# Tuning a minibinder against a Rieske domain

The target is a Rieske domain-containing protein from Bacteroidota, and the sequence shown may be just one domain of it. The binding site consists mostly of loops, with a small contribution from strands.

Target sequence: MNLNLPLYSPLSNTGNAVFVGTNGVGTRGIFVMNVGLEQFRAFEASCPNHAPNECSTMELNGQTAVCPCEDFEYSLFTGQQFSRPEDGMRYYDMLEYNTTFNGGVVSVSN

Starting minibinder, 67 residues: DNIAHLFFDRLEERLAYFKPDEPDSVVEEFIREFAREFGYEYGLSEEQVREYGRMGILHYKNLKRNQ

The predicted pose of the binder on its target:
Amino acid sequence: MNLNLPLYSPLSNTGNAVFVGTNGVGTRGIFVMNVGLEQFRAFEASCPNHAPNECSTMELNGQTAVCPCEDFEYSLFTGQQFSRPEDGMRYYDMLEYNTTFNGGVVSVSN
Amino acid sequence: DNIAHLFFDRLEERLAYFKPDEPDSVVEEFIREFAREFGYEYGLSEEQVREYGRMGILHYKNLKRNQ
């Protein structure tokens, strides 16, 4: 299962991310981040710390993804959760898809 | 309390029993069945079961990539 994204204005610049809807890739969609040096990272938009539902479909906020369920925030550069609770519970970072960049096209696959 | 944490925690425990060279297709089919069993236990809809199955497979592939 592949998604092919030709570079376009927001995605062509380092530090920019886009949200892409679900059809074919992603449970609740994916974020694709240009992390620089012709490298891209793609993350599942369903929050890894909540059941898949409407509040746990994360929202793009610049360089972060935000889960409205409890306002959990994640870096789209690394997939890592910011400021996770220190309650002794295990918390998960974002789930990442494989990406390749070739011929001006970002390909995202599972 | 947190169903997603419980799902991934239990899944990782079950995944530990596979051999390192087990074909991905075998593990992925197990994950789909695990999600169905989990959904039955917690009263999840068929759509939620499919979503958890997809998330579980993605989690498995992330674990393999990061080992």
């Amino acid at each position: 299962m592949n998604l092919n994204l030709p570079l376009y204005s927001p995605l062509s610049n380092t530090g920019n991310a886009v949200f892409v809807g679900t059809n074919g890739v992603g449970t609740r969609g994916i974020f694709v981040m240009n992390v620089g040096l012709e490298q891209f990272r793609a993350f599942e938009a369903s929050c890894p710390n909540h059941a898949p539902n409407e509040c746990s479909t994360m929202e793009l906020n610049g360089q972060t993804a935000v889960c409205p369920c409890e306002d959990f925030e994640y870096s789209l550069f690394t997939g890592q959760q910011f400021s996770r609770p220190e309650d002794g519970m295990r918390y998960y970072d974002m789930l990442e898809y494989n990406t390749t960049f070739n011929g001006g096209v970002v390909s995202v696959s599972n | 309390d947190n169903i997603a944490h419980l799902f991934f925690d239990r899944l990782e425990e079950r995944l530990a029993y596979f051999k390192p060279d087990e074909p991905d297709s075998v593990v992925e089919e197990f994950i789909r069945e695990f999600a169905r069993e989990f959904g039955y236990e917690y009263g999840l809809s068929e759509e939620q079961v499919r979503e958890y199955g997809r998330m579980g497979i993605l989690h498995y592939k992330n674990l393999k990539r990061n080992q």

The site draws on target segments G24 to R28, E44 to N53 and M89 to N98, along with the terminal N110. The binder faces them mainly with helices 1 and 3. All structures and outcomes here are computed, with no binding measured. Each step makes one mutation in the baseline, meaning the best design so far, and is compared with it.

## Step 1: H5D

Binder H5, in helix 1, hydrogen-bonds to target N49 and rests against N49, Y91 and Y92. Replacing it with aspartate is predicted to be harmful. The variant has no reliable pose, but a short, charged side chain may be unable to reach the same partners. The baseline keeps H5.

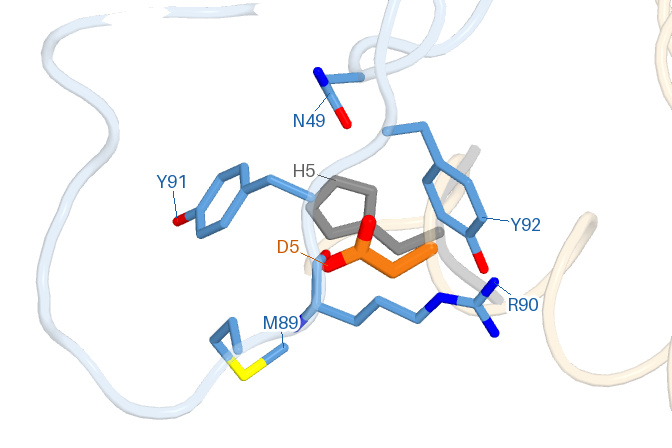
H5D with the old side chain in gray, the new one in orange, and target N49, M89, R90, Y91 and Y92 in blue. Only one of the repeated predictions is pictured each time, with dashes for its possible hydrogen bonds; the discussion ignores those that don't recur across predictions.

## Step 2: L58Y

In helix 3, binder L58 sits against target E44, L95 and Y97. With tyrosine here, predicted affinity is far lower, and the mutation is dropped. The binder can no longer be placed with confidence, possibly because the ring needs more room than this patch offers.

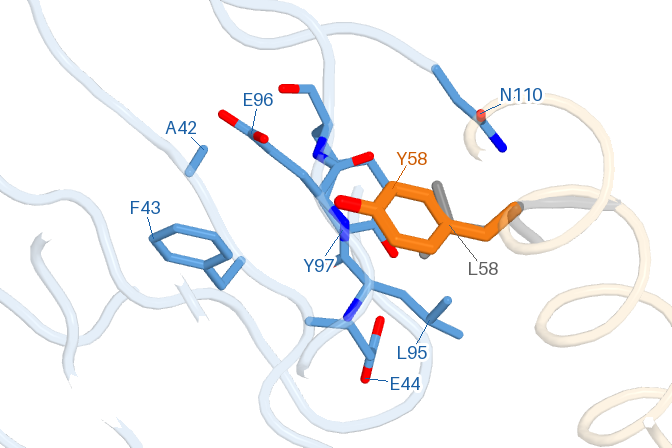
L58Y laid onto the earlier design's pose, near target E44, L95, E96 and Y97.

## Step 3: L58M

Methionine now replaces the same leucine beside target E44, L95 and Y97. The variant underperforms badly in silico, so L58 stays. Its pose is also uncertain. Since methionine is hydrophobic and close to leucine in size, bulk alone cannot explain both results, and the patch may depend on leucine's compact, branched shape.

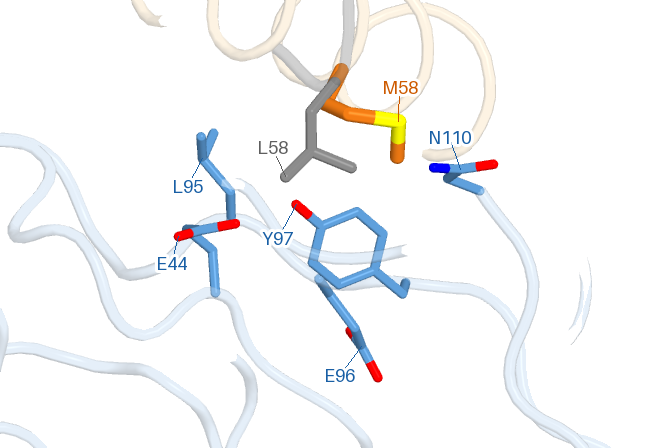
L58M among target E44, L95, E96, Y97 and N110.

## Step 4: D9L

Binder D9, in helix 1, hydrogen-bonds to target Y92 through both its side chain and its backbone. Mutating it to leucine is expected to reduce affinity. No dependable pose emerges, but leucine's side chain cannot form hydrogen bonds, which plausibly loosens the hold on Y92. D9 is retained.

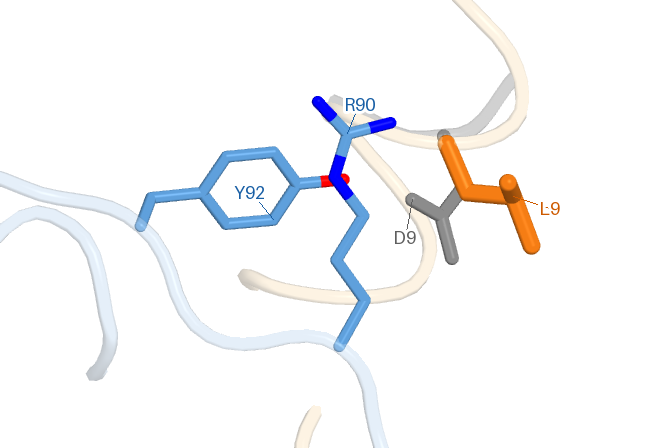
D9L beside target R90 and Y92.

## Step 5: E51W

Tryptophan takes the place of binder E51, a helix 3 residue that touches target T27 and P52 and forms a salt bridge with R28. The modelled interface deteriorates, and the baseline is unchanged. Where the variant would sit is unclear. The likely costs are losing the charge that pairs with R28 and having to accommodate a large ring.

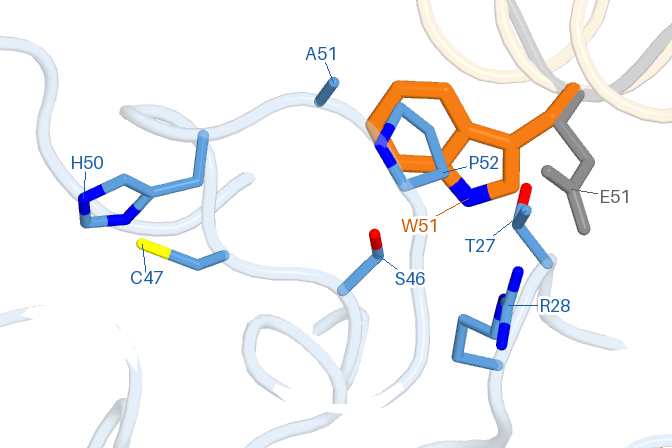
W51 of the E51W variant laid onto the earlier design's pose, near target T27, R28 and P52.

## Step 6: M55S

Binder M55 reaches from helix 3 to target T27, E44, S46 and L95, bridging separate segments of the site. Shortening it to serine is predicted to be very harmful. The resulting pose is too uncertain to interpret, though a small polar group would probably leave methionine's space unfilled. M55 remains.

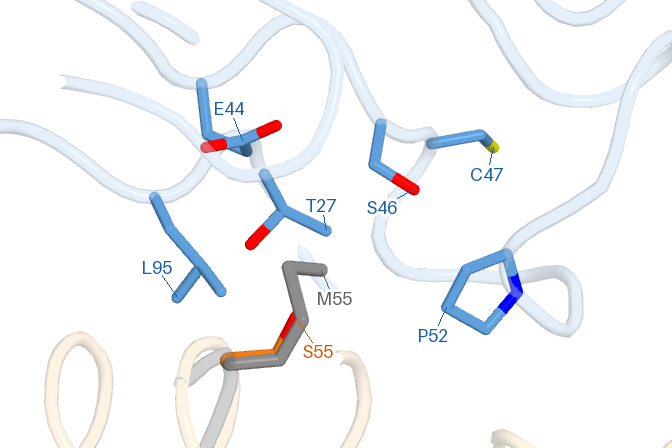
M55S overlaid on the earlier design's pose, with target T27, E44, S46 and L95.

## Step 7: R54G

Binder R54, also in helix 3, only grazes target T27. Removing its side chain by mutation to glycine is predicted to be harmless, though it brings no gain and is not adopted. G54 makes no lasting contact with the target, and the arginine apparently contributes little in this baseline.

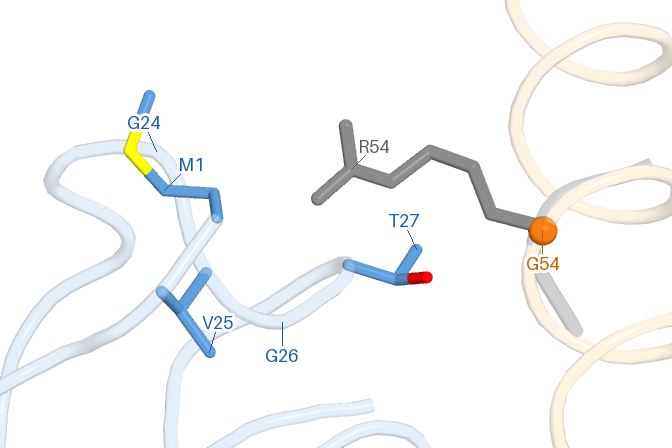
R54G near target G24, V25, G26 and T27.

## Step 8: N62Y

Further along helix 3, binder N62 lies against target L95 and E96 and hydrogen-bonds to the E96 backbone. Tyrosine at this position is expected to reduce affinity sharply, and N62 is kept. There is no trustworthy pose to inspect, but the long ring probably cannot reproduce the small amide's close approach to the target backbone.

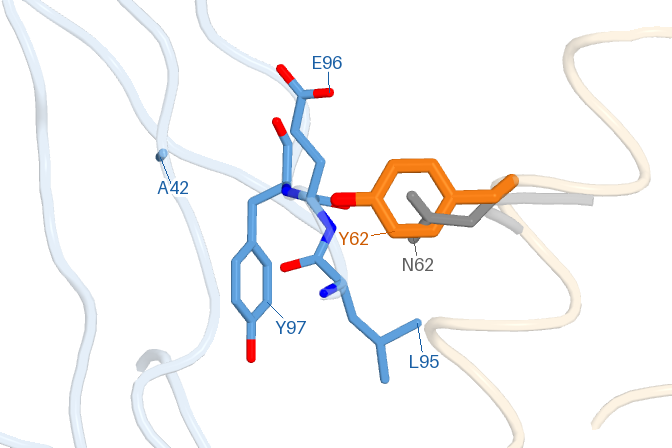
N62Y placed on the earlier design's pose, beside target A42, L95, E96 and Y97.

## Step 9: H5E

This step puts glutamate in place of binder H5, which contacts target N49, Y91 and Y92. Predicted affinity is about the same, so the baseline stands.

E5 turns to target R90, touching it and hydrogen-bonding to its backbone. Elsewhere, binder A4 meets target N49, binder D9 forms a salt bridge with target R90, and binder Q48 bonds to the target P52 backbone. Binder M55 and N62 lose some packing. Glutamate's extra length may let it find compensating contacts that aspartate cannot.

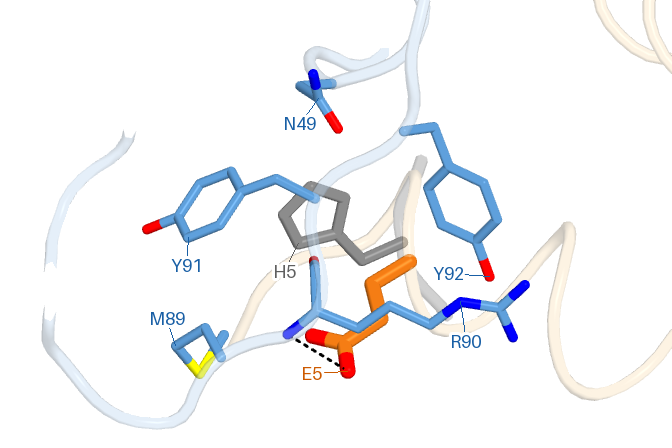
H5E with target N49, R90, Y91 and Y92.

## Step 10: H5Q

Glutamine is next to replace binder H5, with its hydrogen bond to target N49 and its packing against Y91 and Y92. The modelled interface improves greatly, and H5Q becomes part of the baseline.

Q5 preserves the N49 bond and the Y91 contact. Binder A4 and F8 gain packing against target N49 and P48 respectively, and binder Q48 bonds to the target P52 backbone. Binder M55 parts from target E44, and binder N62 from target L95. Several of these shifts also accompany H5E, so the difference may lie in the amide. Glutamine has glutamate's reach but is neutral and, like histidine, can donate a hydrogen bond.

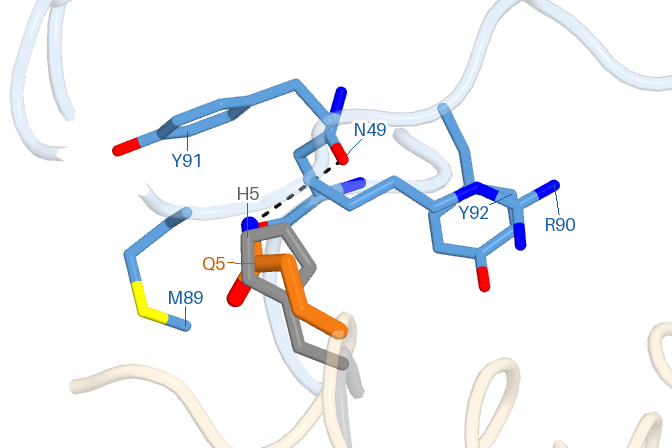
H5Q with target N49, R90, Y91 and Y92.

## Step 11: L6E

Binder L6, in helix 1, has no persistent contact with the target. The glutamate variant outperforms the H5Q baseline in silico, and both mutations are carried forward.

E6 has no stable target partner either, and binder I3 loses its contact with target A51, so the contacts do not explain the gain. One possibility is that a negative charge near the helix's N-terminus stabilizes it.

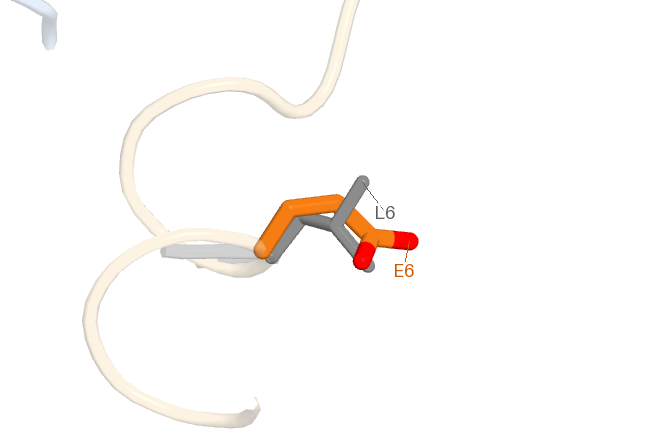
L6E, with no target residue near enough to be drawn.

## Step 12: D1S

In the binder's opening loop, D1 does not consistently touch the target. Changing it to serine leaves predicted affinity essentially level, and D1 stays.

S1 takes over the contact with target M89 from binder N2, which now bonds to the target N49 backbone. Binder Q5 switches its hydrogen bond from target N49 to the R90 backbone, and binder M55 leaves target T27. These exchanges seem to cancel out.

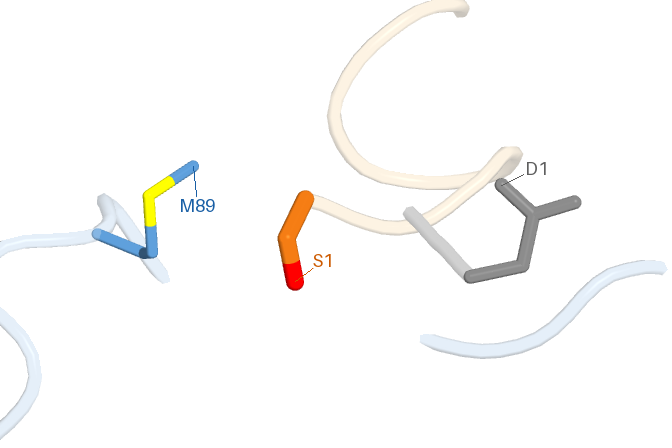
D1S beside target M89, with the old binder laid onto the new pose.

## Step 13: H59F

Binder H59, in helix 3, leans on target Y92 and L95. Substituting phenylalanine is predicted to be harmless but no help, so the baseline keeps histidine. F59 touches the same residues, while binder F8 gains contact with target L95 and binder L58 loses target E96. A ring's shape appears to matter more here than its polarity.

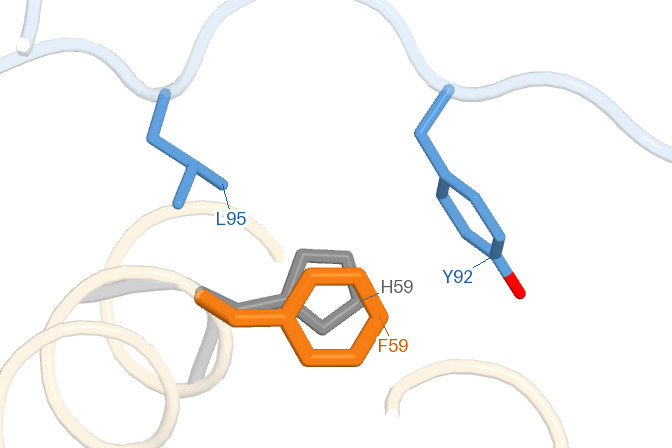
H59F against target Y92 and L95.

## Step 14: M55W

In the current baseline, binder M55 nestles against target T27, S46 and L95. With tryptophan in its place, the modelled interface deteriorates severely, and the mutation is discarded. No convincing pose is found. Together with M55S, this suggests a space of limited size that serine underfills and tryptophan overfills.

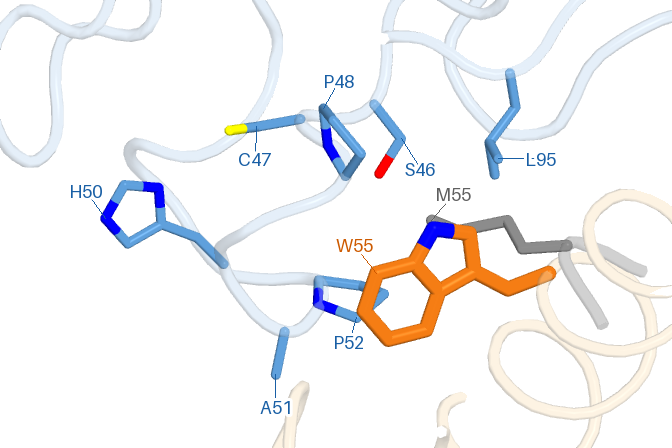
M55W among target S46, C47, P48, P52 and L95.

## Step 15: R65T

Near the end of helix 3, binder R65 hydrogen-bonds to the backbone of target E96. A threonine here underperforms in silico, so R65 is retained. T65 has no sustained contact with the target, presumably because it is too short to span the gap.

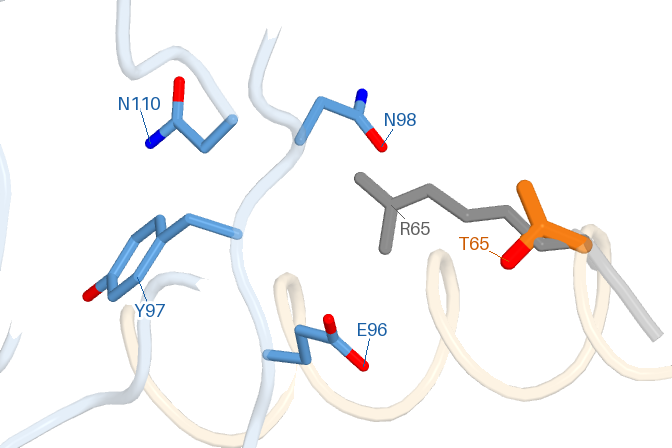
R65T near target E96, Y97, N98 and N110.

## Step 16: A4Y

Binder A4, in helix 1, tucks against target N49 and H50. Enlarging it to tyrosine is expected to reduce affinity, and alanine stays.

Y4 spreads over target H50, A51 and P52, and helix 3 gains packing against target E44 and L95. However, binder Q5 loses its bond to target N49, binder F8 leaves target P48, and the binder D9 backbone loses its bond to target Y92. The ring seems to shift helix 1 away from contacts worth more than those it adds.

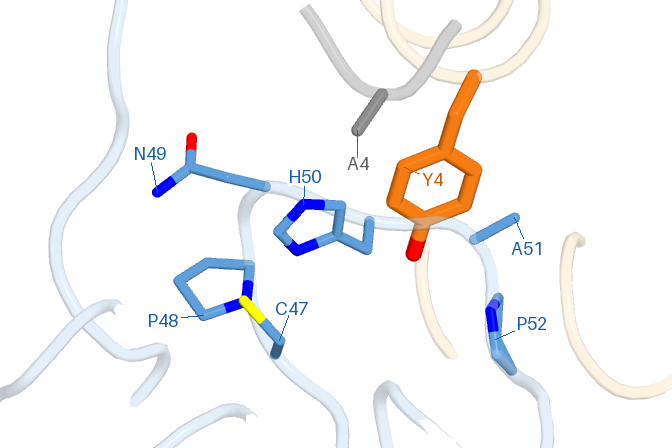
A4Y alongside target N49, H50, A51 and P52.

## Step 17: E12P

Proline replaces binder E12, which forms a salt bridge from helix 1 to target R90. Predicted affinity is much lower, and the baseline keeps E12.

P12 makes no regular contact with the target. Binder I3 and F8 gain contacts, but binder L58 and H59 lose packing against target E96 and Y92 respectively, and binder K61 loses its bond to the target N110 backbone. Proline both removes the charge and probably distorts the helix, and this step cannot separate those effects.

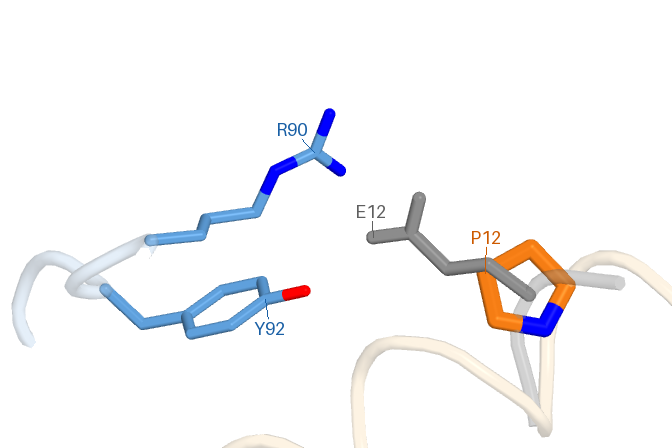
E12P beside target R90 and Y92.

## The final design: H5Q and L6E

The best design carries H5Q and L6E. It far outperforms the starting binder in silico, and its interface is predicted with confidence.

Final sequence: DNIAQEFFDRLEERLAYFKPDEPDSVVEEFIREFAREFGYEYGLSEEQVREYGRMGILHYKNLKRNQ

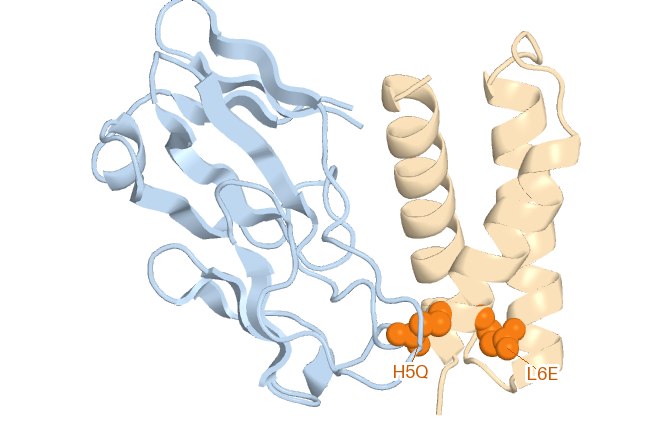
The whole final complex, with the target in pale blue, the binder in pale orange, and the H5Q and L6E side chains as orange spheres.

## What this target wants from a binder

On binder helix 1, the predictions favor a small residue at position 4 and glutamine at 5, whose neutral amide reaches target N49. Glutamate is preferred to leucine at 6, for reasons the contacts do not reveal. The acidic residues at 9 and 12 are worth keeping for target Y92 and R90.

On binder helix 3, they favor glutamate at 51 opposite target R28, and closely fitted methionine at 55 and leucine at 58 around target L95. Position 59 accepts either histidine or phenylalanine. Asparagine at 62 and a long arginine at 65 supply hydrogen bonds to the target E96 backbone.

Binder N2, F8, Q48, Y52 and K61 also contact the target, but their preferences are untested. Binder R54, dispensable in the starting design, bonds to target V25, G26 and T27 in the final model, so that tolerance may no longer hold.

The predictions argue against large rings at binder positions 4, 51, 55, 58 and 62, short side chains at 5, 55 and 65, leucine at 9, and proline at 12. Even a swap as mild as leucine to methionine at 58 is expected to cost a great deal of affinity.